Mutational analysis of a minibinder against a DUF2007 domain-containing protein

The target is a DUF2007 domain-containing protein from Methanomicrobiales, possibly a single domain of it: MTTTSDTVLVIATEYLGPAAITLLERQTKFHMNGLTFRDLEPSHCADLSKWVGIASAMFIEQDQAQELADKIKRVGI

The starting design is a 90-residue minibinder: SEGLSPEERLAQVVRKKKEFDKRLAERLEKHREVIRSLREKDELERFLASLIEEVLEQVAEGHEVIEENPDIFIAYAASKLANRILAERQ

A model of the two together, with the target as the first chain:
Amino acid sequence: MTTTSDTVLVIATEYLGPAAITLLERQTKFHMNGLTFRDLEPSHCADLSKWVGIASAMFIEQDQAQELADKIKRVGI
Amino acid sequence: SEGLSPEERLAQVVRKKKEFDKRLAERLEKHREVIRSLREKDELERFLASLIEEVLEQVAEGHEVIEENPDIFIAYAASKLANRILAERQ
């Protein structure tokens, strides 16, 4: 498991609680060519942030989903 | 997924969320007496989960918006709503 995936999971859990890990795993699997979330690297975070921002908007308010997306994007910088 | 840009996908999700929230609010009002009678968090969560599942099925293509396995959404939404209702009873 990568440090990047740990950091992203901690961030996402603050917004999505127990739903975070499953939501993240689905985004990498279905939208990132089958990437295993635990293999996440900094170069993946821009793409992941986009998909999480979209998917999380069903769970939380849109402004919170955008805030989450922005935080994930920053992990990859 | 059906050739939608990320921006079009987001708009779809936001629109479906609004429809879902509206229908859920209507269903909660219709069942307000039952909801008020449920004292325990587990009982309330189970009842709310059943309502949420029904509402999600009524929203056109709602399951496709949350992709596969809607159970995670249903459980999350039921727990969050139950916590809000219990807090308001204070």

The site is largely helical. Binder helix 1 lies against target K50, I54, A57, M58 and Q62. Binder helix 3 covers target L16, A19, T22, M58 and F59, and forms hydrogen bonds to target Q27 and H31. All structures and changes in binding are computed predictions, with no measurement behind them. Each step mutates the best design so far, called the reference, and is compared with it. Mutations always refer to the binder.

Step 1. I72V with Y76K ranks far lower than the starting design. In helix 3 of the reference, I72 rests on target A19 and T22, and Y76 on target L16, A19 and F59. The variant cannot be placed reliably, so its contacts are unknown. A charged lysine probably suits this nonpolar patch poorly, although the shorter side chain at 72 may also contribute.

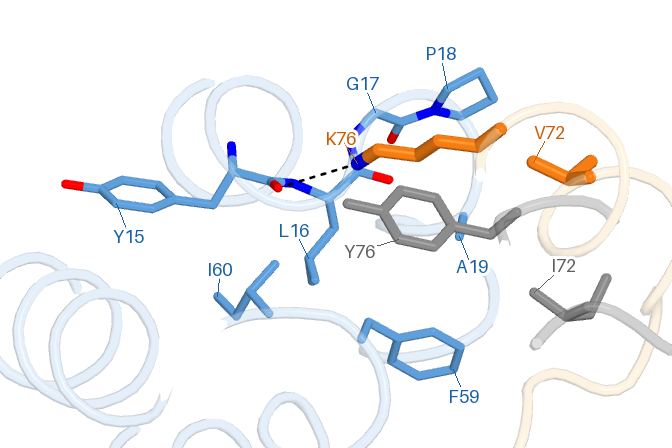
Y76K and I72V near target L16, A19 and F59, with old side chains in gray, new ones in orange and target residues in blue. These views use one predicted model apiece and draw its polar contacts as dashes; a bond that most other predictions lack is treated as absent in the text.

Step 2. With P6W and F20R, predicted binding is reduced. The original residues sit far apart on helix 1, P6 against target K50 and F20 against target M58. No dependable pose emerges for the variant. Added bulk at 6 and a charge beside the target's methionine are both plausible causes.

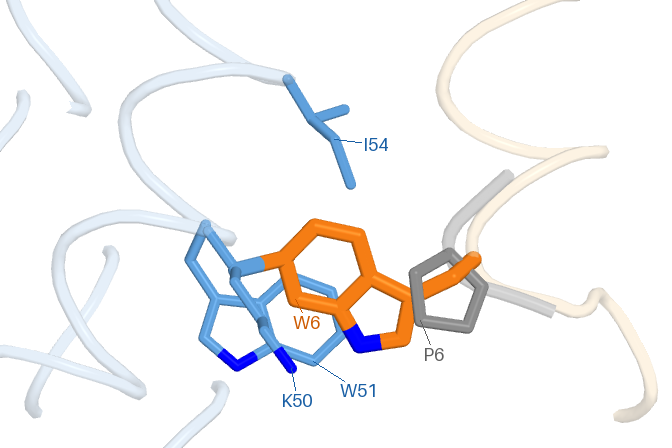
P6W beside target K50, W51 and I54.

Step 3. L10V is predicted to destabilize the complex greatly. L10, in helix 1, lies against target I54, while the variant's position on the target is uncertain. Valine is shorter, branches next to the backbone and is less suited to helices, so it may fail to supply the same packing.

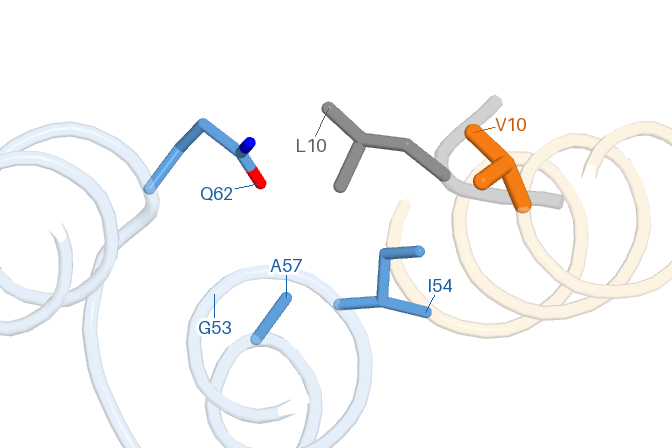
L10V with target G53, I54, A57 and Q62.

Step 4. V13L with Y76L comes out far behind in the prediction. V13 in helix 1 meets target A57 and M58, and Y76 covers target L16, A19 and F59. The new complex is too uncertain to interpret. Both mutations supply nonpolar side chains, which suggests that size and shape matter at one or both positions.

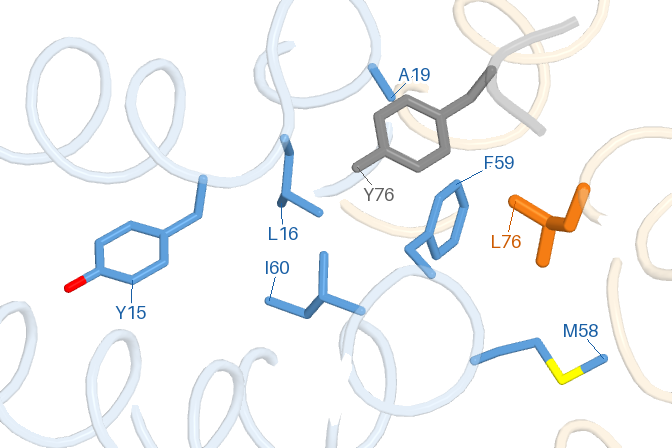
Y76L, overlaid on the earlier design's pose, near target L16, A19 and F59.

Step 5. F73I is inferior by the score. F73 in helix 3 contacts target M58 and F59, whereas isoleucine keeps F59 and exchanges M58 for target T22 and L23. Among other shifts, binder Y76 loses target F59 and binder I72 loses target A19. The new contacts apparently do not compensate for the disturbed packing.

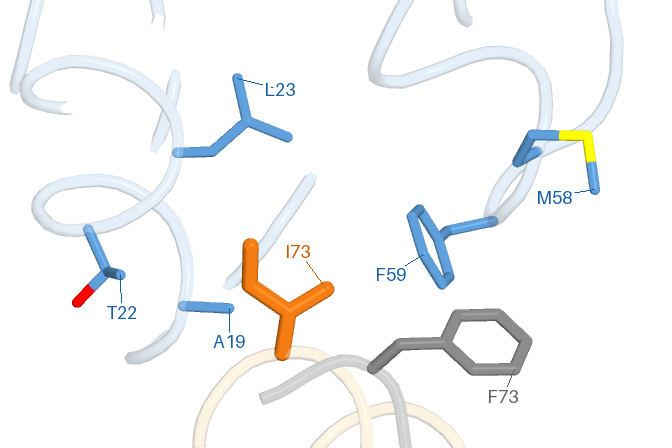
F73I among target T22, L23, M58 and F59.

Step 6. R9K ranks higher and replaces the starting design as the reference. Both residues lie against target I54 from helix 1, so the contacts do not explain the gain. Lysine keeps the positive charge and a long aliphatic stem, and its smaller end group may be easier to accommodate.

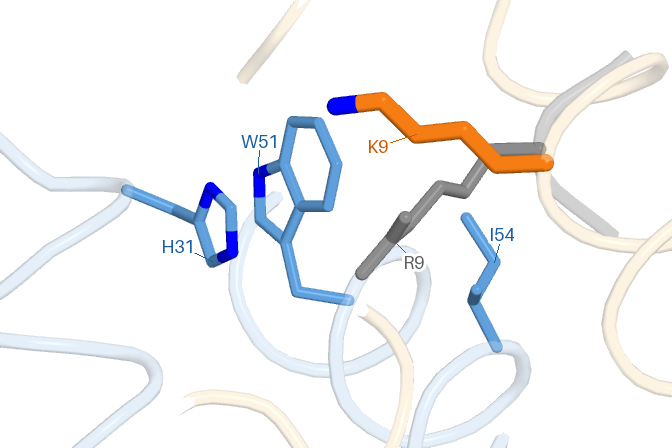
R9K beside target H31, W51 and I54.

Step 7. K9L with N69I is predicted to destabilize the complex. Leucine retains target I54 and adds target W51. In helix 3, N69 only grazes target R26, while isoleucine reaches target F59. Elsewhere, binder F73 loses target M58 and binder Y76 loses F59. These losses, or the missing charge at 9, may outweigh the added nonpolar packing.

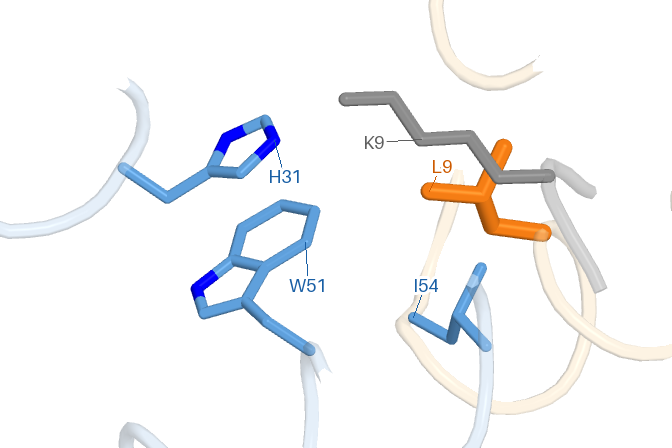
K9L with target H31, W51 and I54.

Step 8. The combination of E67R and F73Y is far inferior by the score. E67 in helix 3 forms a hydrogen bond to target H31, but arginine finds no lasting partner. Tyrosine at 73 keeps target F59 and leaves M58 for target A19 and L23. Either the lost hydrogen bond or a hydroxyl in nonpolar surroundings could be responsible.

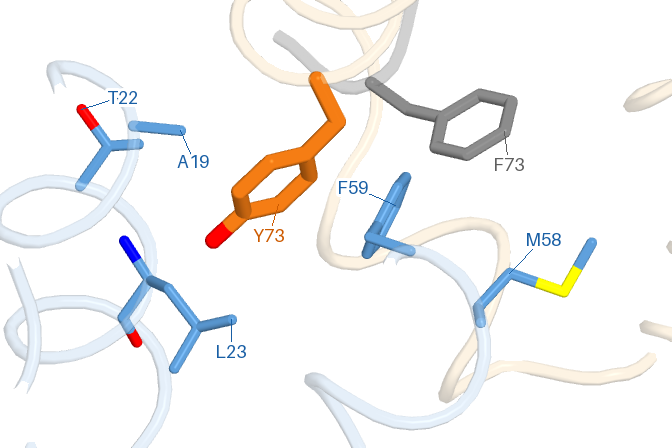
F73Y among target A19, L23, M58 and F59.

Step 9. With K9A and I66H, predicted binding is sharply reduced. Alanine still touches target I54, but histidine does not maintain the contact that I66 makes from helix 3 to target M58. Binder F73 also parts from M58. Poorer enclosure of this methionine is a likely cost, though it cannot be separated from the loss of the lysine.

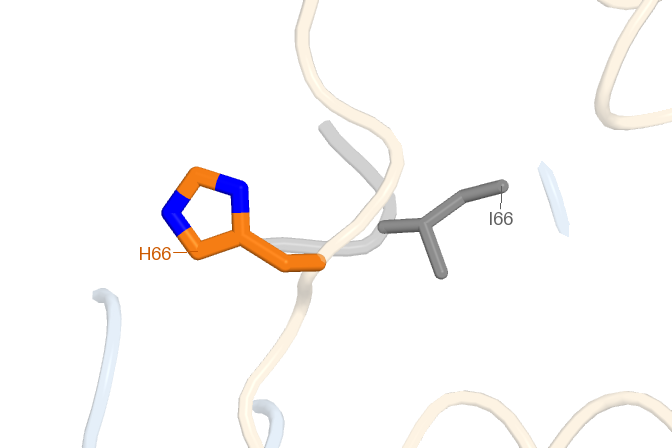
I66H, with the old binder overlaid on the new pose and no target residue near enough to show.

Step 10. N69F with S79E ranks lower. Phenylalanine trades a marginal contact with target R26 for packing against target F59, while position 79, also in helix 3, has no steady partner before or after. As in step 7, a nonpolar residue at 69 gains F59 while binder Y76 loses it, suggesting that they compete for this surface.

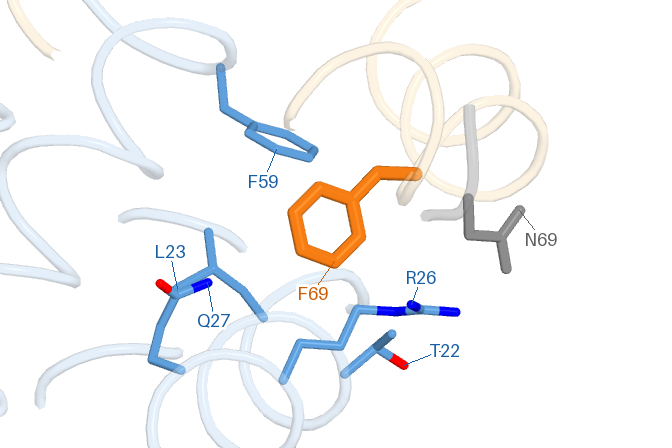
N69F near target L23, R26 and F59.

Step 11. Y76F is predicted to stabilize the complex and joins R9K in the reference. Removing the hydroxyl gives up a hydrogen bond to the backbone of target Y15, yet the ring keeps target L16, A19 and F59 and adds I60. This patch seems to reward a fully nonpolar ring more than that hydrogen bond, perhaps because burying a hydroxyl strips it of water.

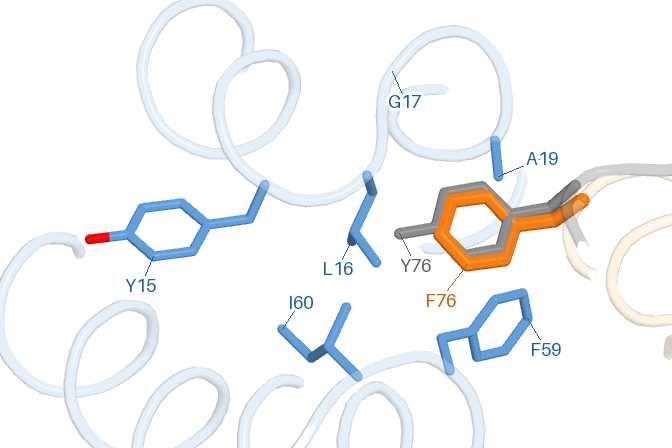
Y76F with target Y15, L16, A19, F59 and I60.

Step 12. K9T with E68Q comes out behind in the prediction. Threonine preserves the contact with target I54. In helix 3, glutamine still lies against target R26 and also meets target F30, but a neutral amide cannot form the salt bridge that E68 makes with R26. Each mutation removes a charge, and either may account for the result.

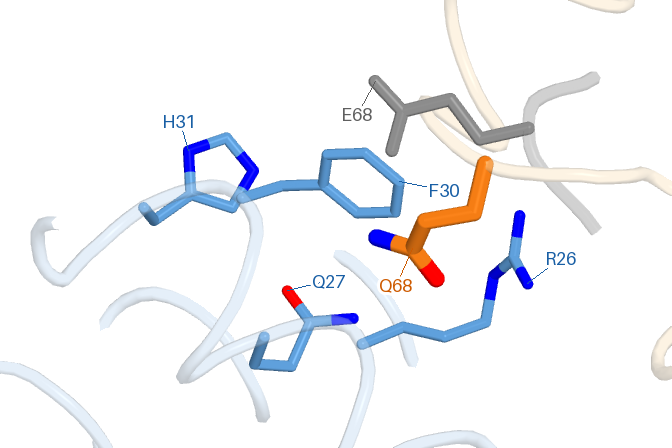
E68Q beside target R26, Q27, F30 and H31.

Step 13. L56A ranks far lower. L56 belongs to helix 2 and only brushes target M58, and alanine makes no consistent contact. So small a change at the interface hardly explains the outcome. The leucine may instead support the binder's own core, holding the contacting helices in place.

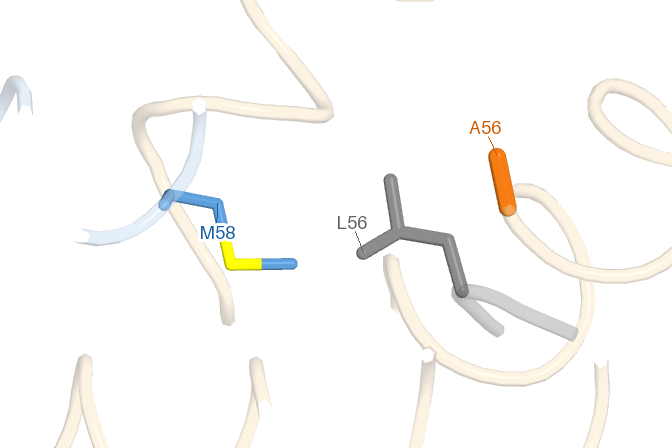
L56A with target M58.

Step 14. K16P greatly reduces predicted binding. K16 makes only glancing contact with target M58, and the variant has no trustworthy pose. Proline lacks the backbone NH needed for helical hydrogen bonding, so it probably distorts helix 1 amid binder V13, K17 and F20, all of which face M58.

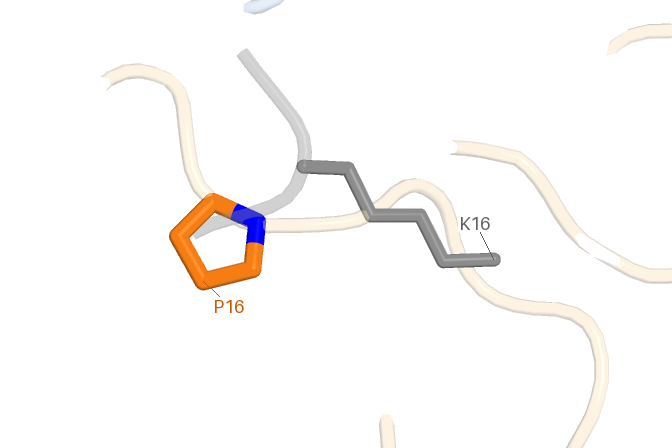
K16P, overlaid on the earlier design's pose, with no target residue close enough to appear.

Step 15. P6L with F73L is far superior by the score, and both mutations are carried forward. Leucine at 6 keeps the proline's contacts with target K50 and W51 and extends to I54. Leucine at 73 retains both target M58 and F59, unlike the isoleucine and tyrosine tried earlier. Binder K9, K16 and E64 gain packing on target W51, M58 and H31, respectively, although binder E68 loses its salt bridge to target R26. Closer seating of helix 1 may explain the gain, but neither mutation can be credited alone.

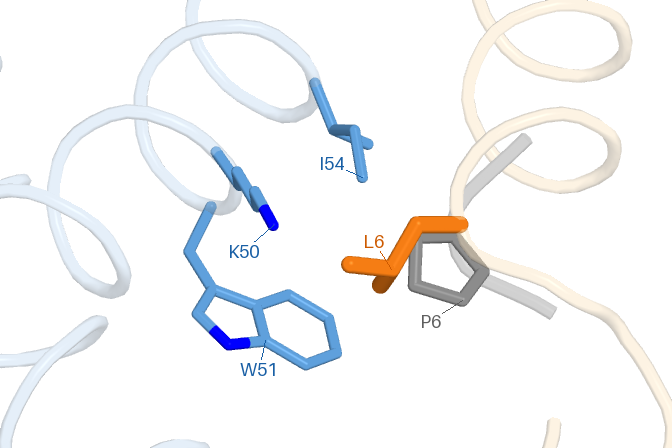
P6L beside target K50, W51 and I54.

Step 16. K9E is predicted to destabilize the complex substantially. Lysine spans target W51 and I54, whereas glutamate touches only W51. The contacts of binder K16 with target M58 and binder E64 with target H31 also disappear. Both the reversed charge and the shorter aliphatic stem may be at fault.

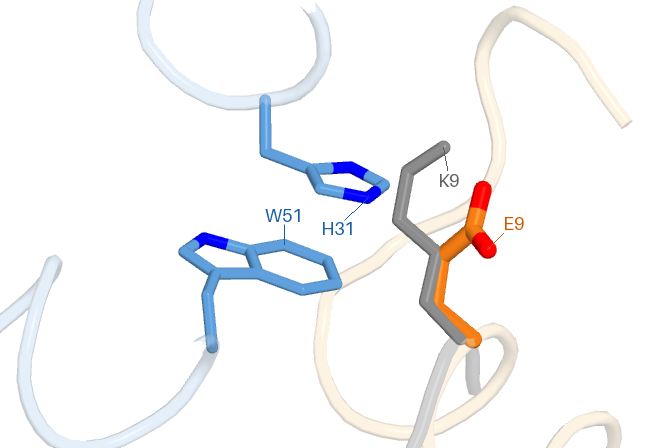
K9E near target H31 and W51, with the old binder overlaid on the new pose.

Step 17. I66A comes out far behind in the prediction. Alanine fails to hold the isoleucine's contact with target M58, and in helix 1 binder V13, V14 and K16 lose target A57, Q62 and M58, respectively. This single mutation supports what step 9 suggests: position 66 seems to need a sizeable nonpolar side chain against the methionine.

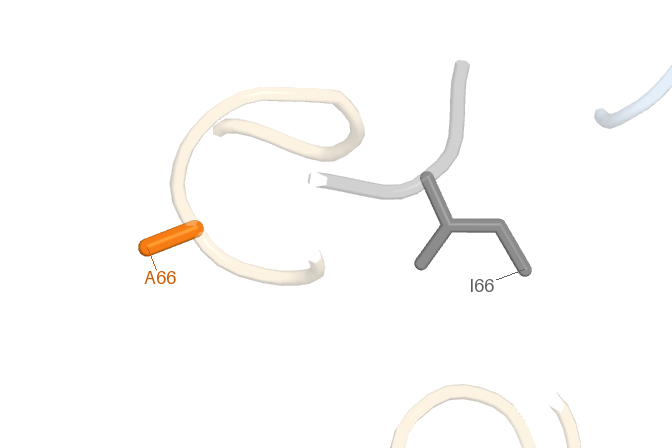
I66A, with the old binder overlaid on the new pose and no target residue within drawing range.

Step 18. L6W is far inferior by the score. Tryptophan meets the same target residues as leucine, namely K50, W51 and I54, so the contacts leave the drop unexplained. Its large, rigid ring may fit this surface less well, which would also be consistent with step 2.

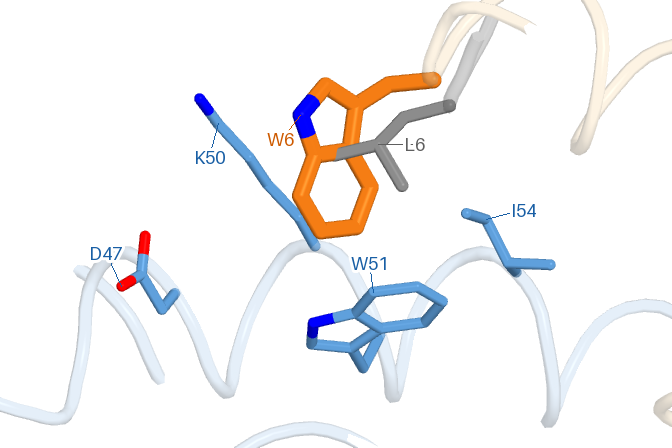
L6W with target D47, K50, W51 and I54.

Step 19. F20Y with F76M ranks far lower. In the reference, F20 rests on target M58, and F76 on target L16, A19, F59 and I60. The variant's placement is unresolved. A hydroxyl beside the target's methionine may be costly, as may the exchange of a flat ring for a flexible chain at 76.

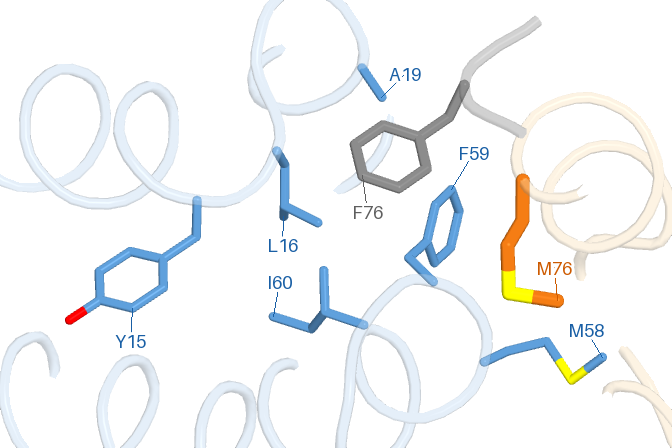
F76M, overlaid on the earlier design's pose, near target L16, A19, F59 and I60.

The best design overall is that of step 15, which carries P6L, R9K, F73L and Y76F. It ranks far higher than the starting design, and its interface is predicted with confidence. Its sequence is: SEGLSLEEKLAQVVRKKKEFDKRLAERLEKHREVIRSLREKDELERFLASLIEEVLEQVAEGHEVIEENPDILIAFAASKLANRILAERQ

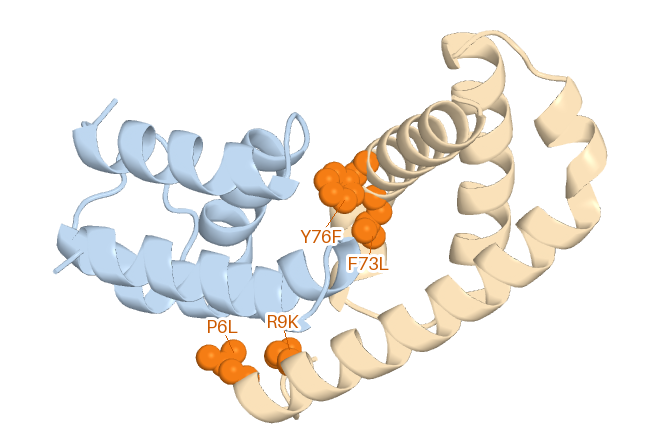
The whole final complex, with the target in pale blue, the binder in pale orange and the side chains of P6L, R9K, F73L and Y76F as orange spheres.

The predictions favor a binder that surrounds target M58 and F59 with well-fitted nonpolar side chains. Binder V13, F20, V65, I66 and L73 gather around M58, joined by K16 and K17, while I72, L73 and F76 cover F59. Isoleucine is strongly preferred to alanine at 66, and phenylalanine is preferred to tyrosine at 76. At 73, the favored designs carry leucine or phenylalanine, which reach both M58 and F59.

Around target W51 and I54, the predictions favor leucine at binder positions 6 and 10 and lysine at 9, although the advantage of L6 over proline is seen only together with F73L. At the polar edge of the final model, binder E68 forms hydrogen bonds with target R26 and H31, and binder D71 makes a salt bridge with R26. The separate worth of these polar contacts is untested.

The single mutations argue against tryptophan at 6, glutamate at 9, valine at 10, isoleucine at 73 and alanine at 66. They also argue against proline at 16 and alanine at 56, where the binder's own fold is probably at stake. Nonpolar residues at 69, more polar residues at 20 and nonaromatic residues at 76 appear only in paired mutations that rank lower, so the case against them is less direct. Across the site, the predictions favor preserving the packing on target I54, M58 and F59 over adding contacts at its expense.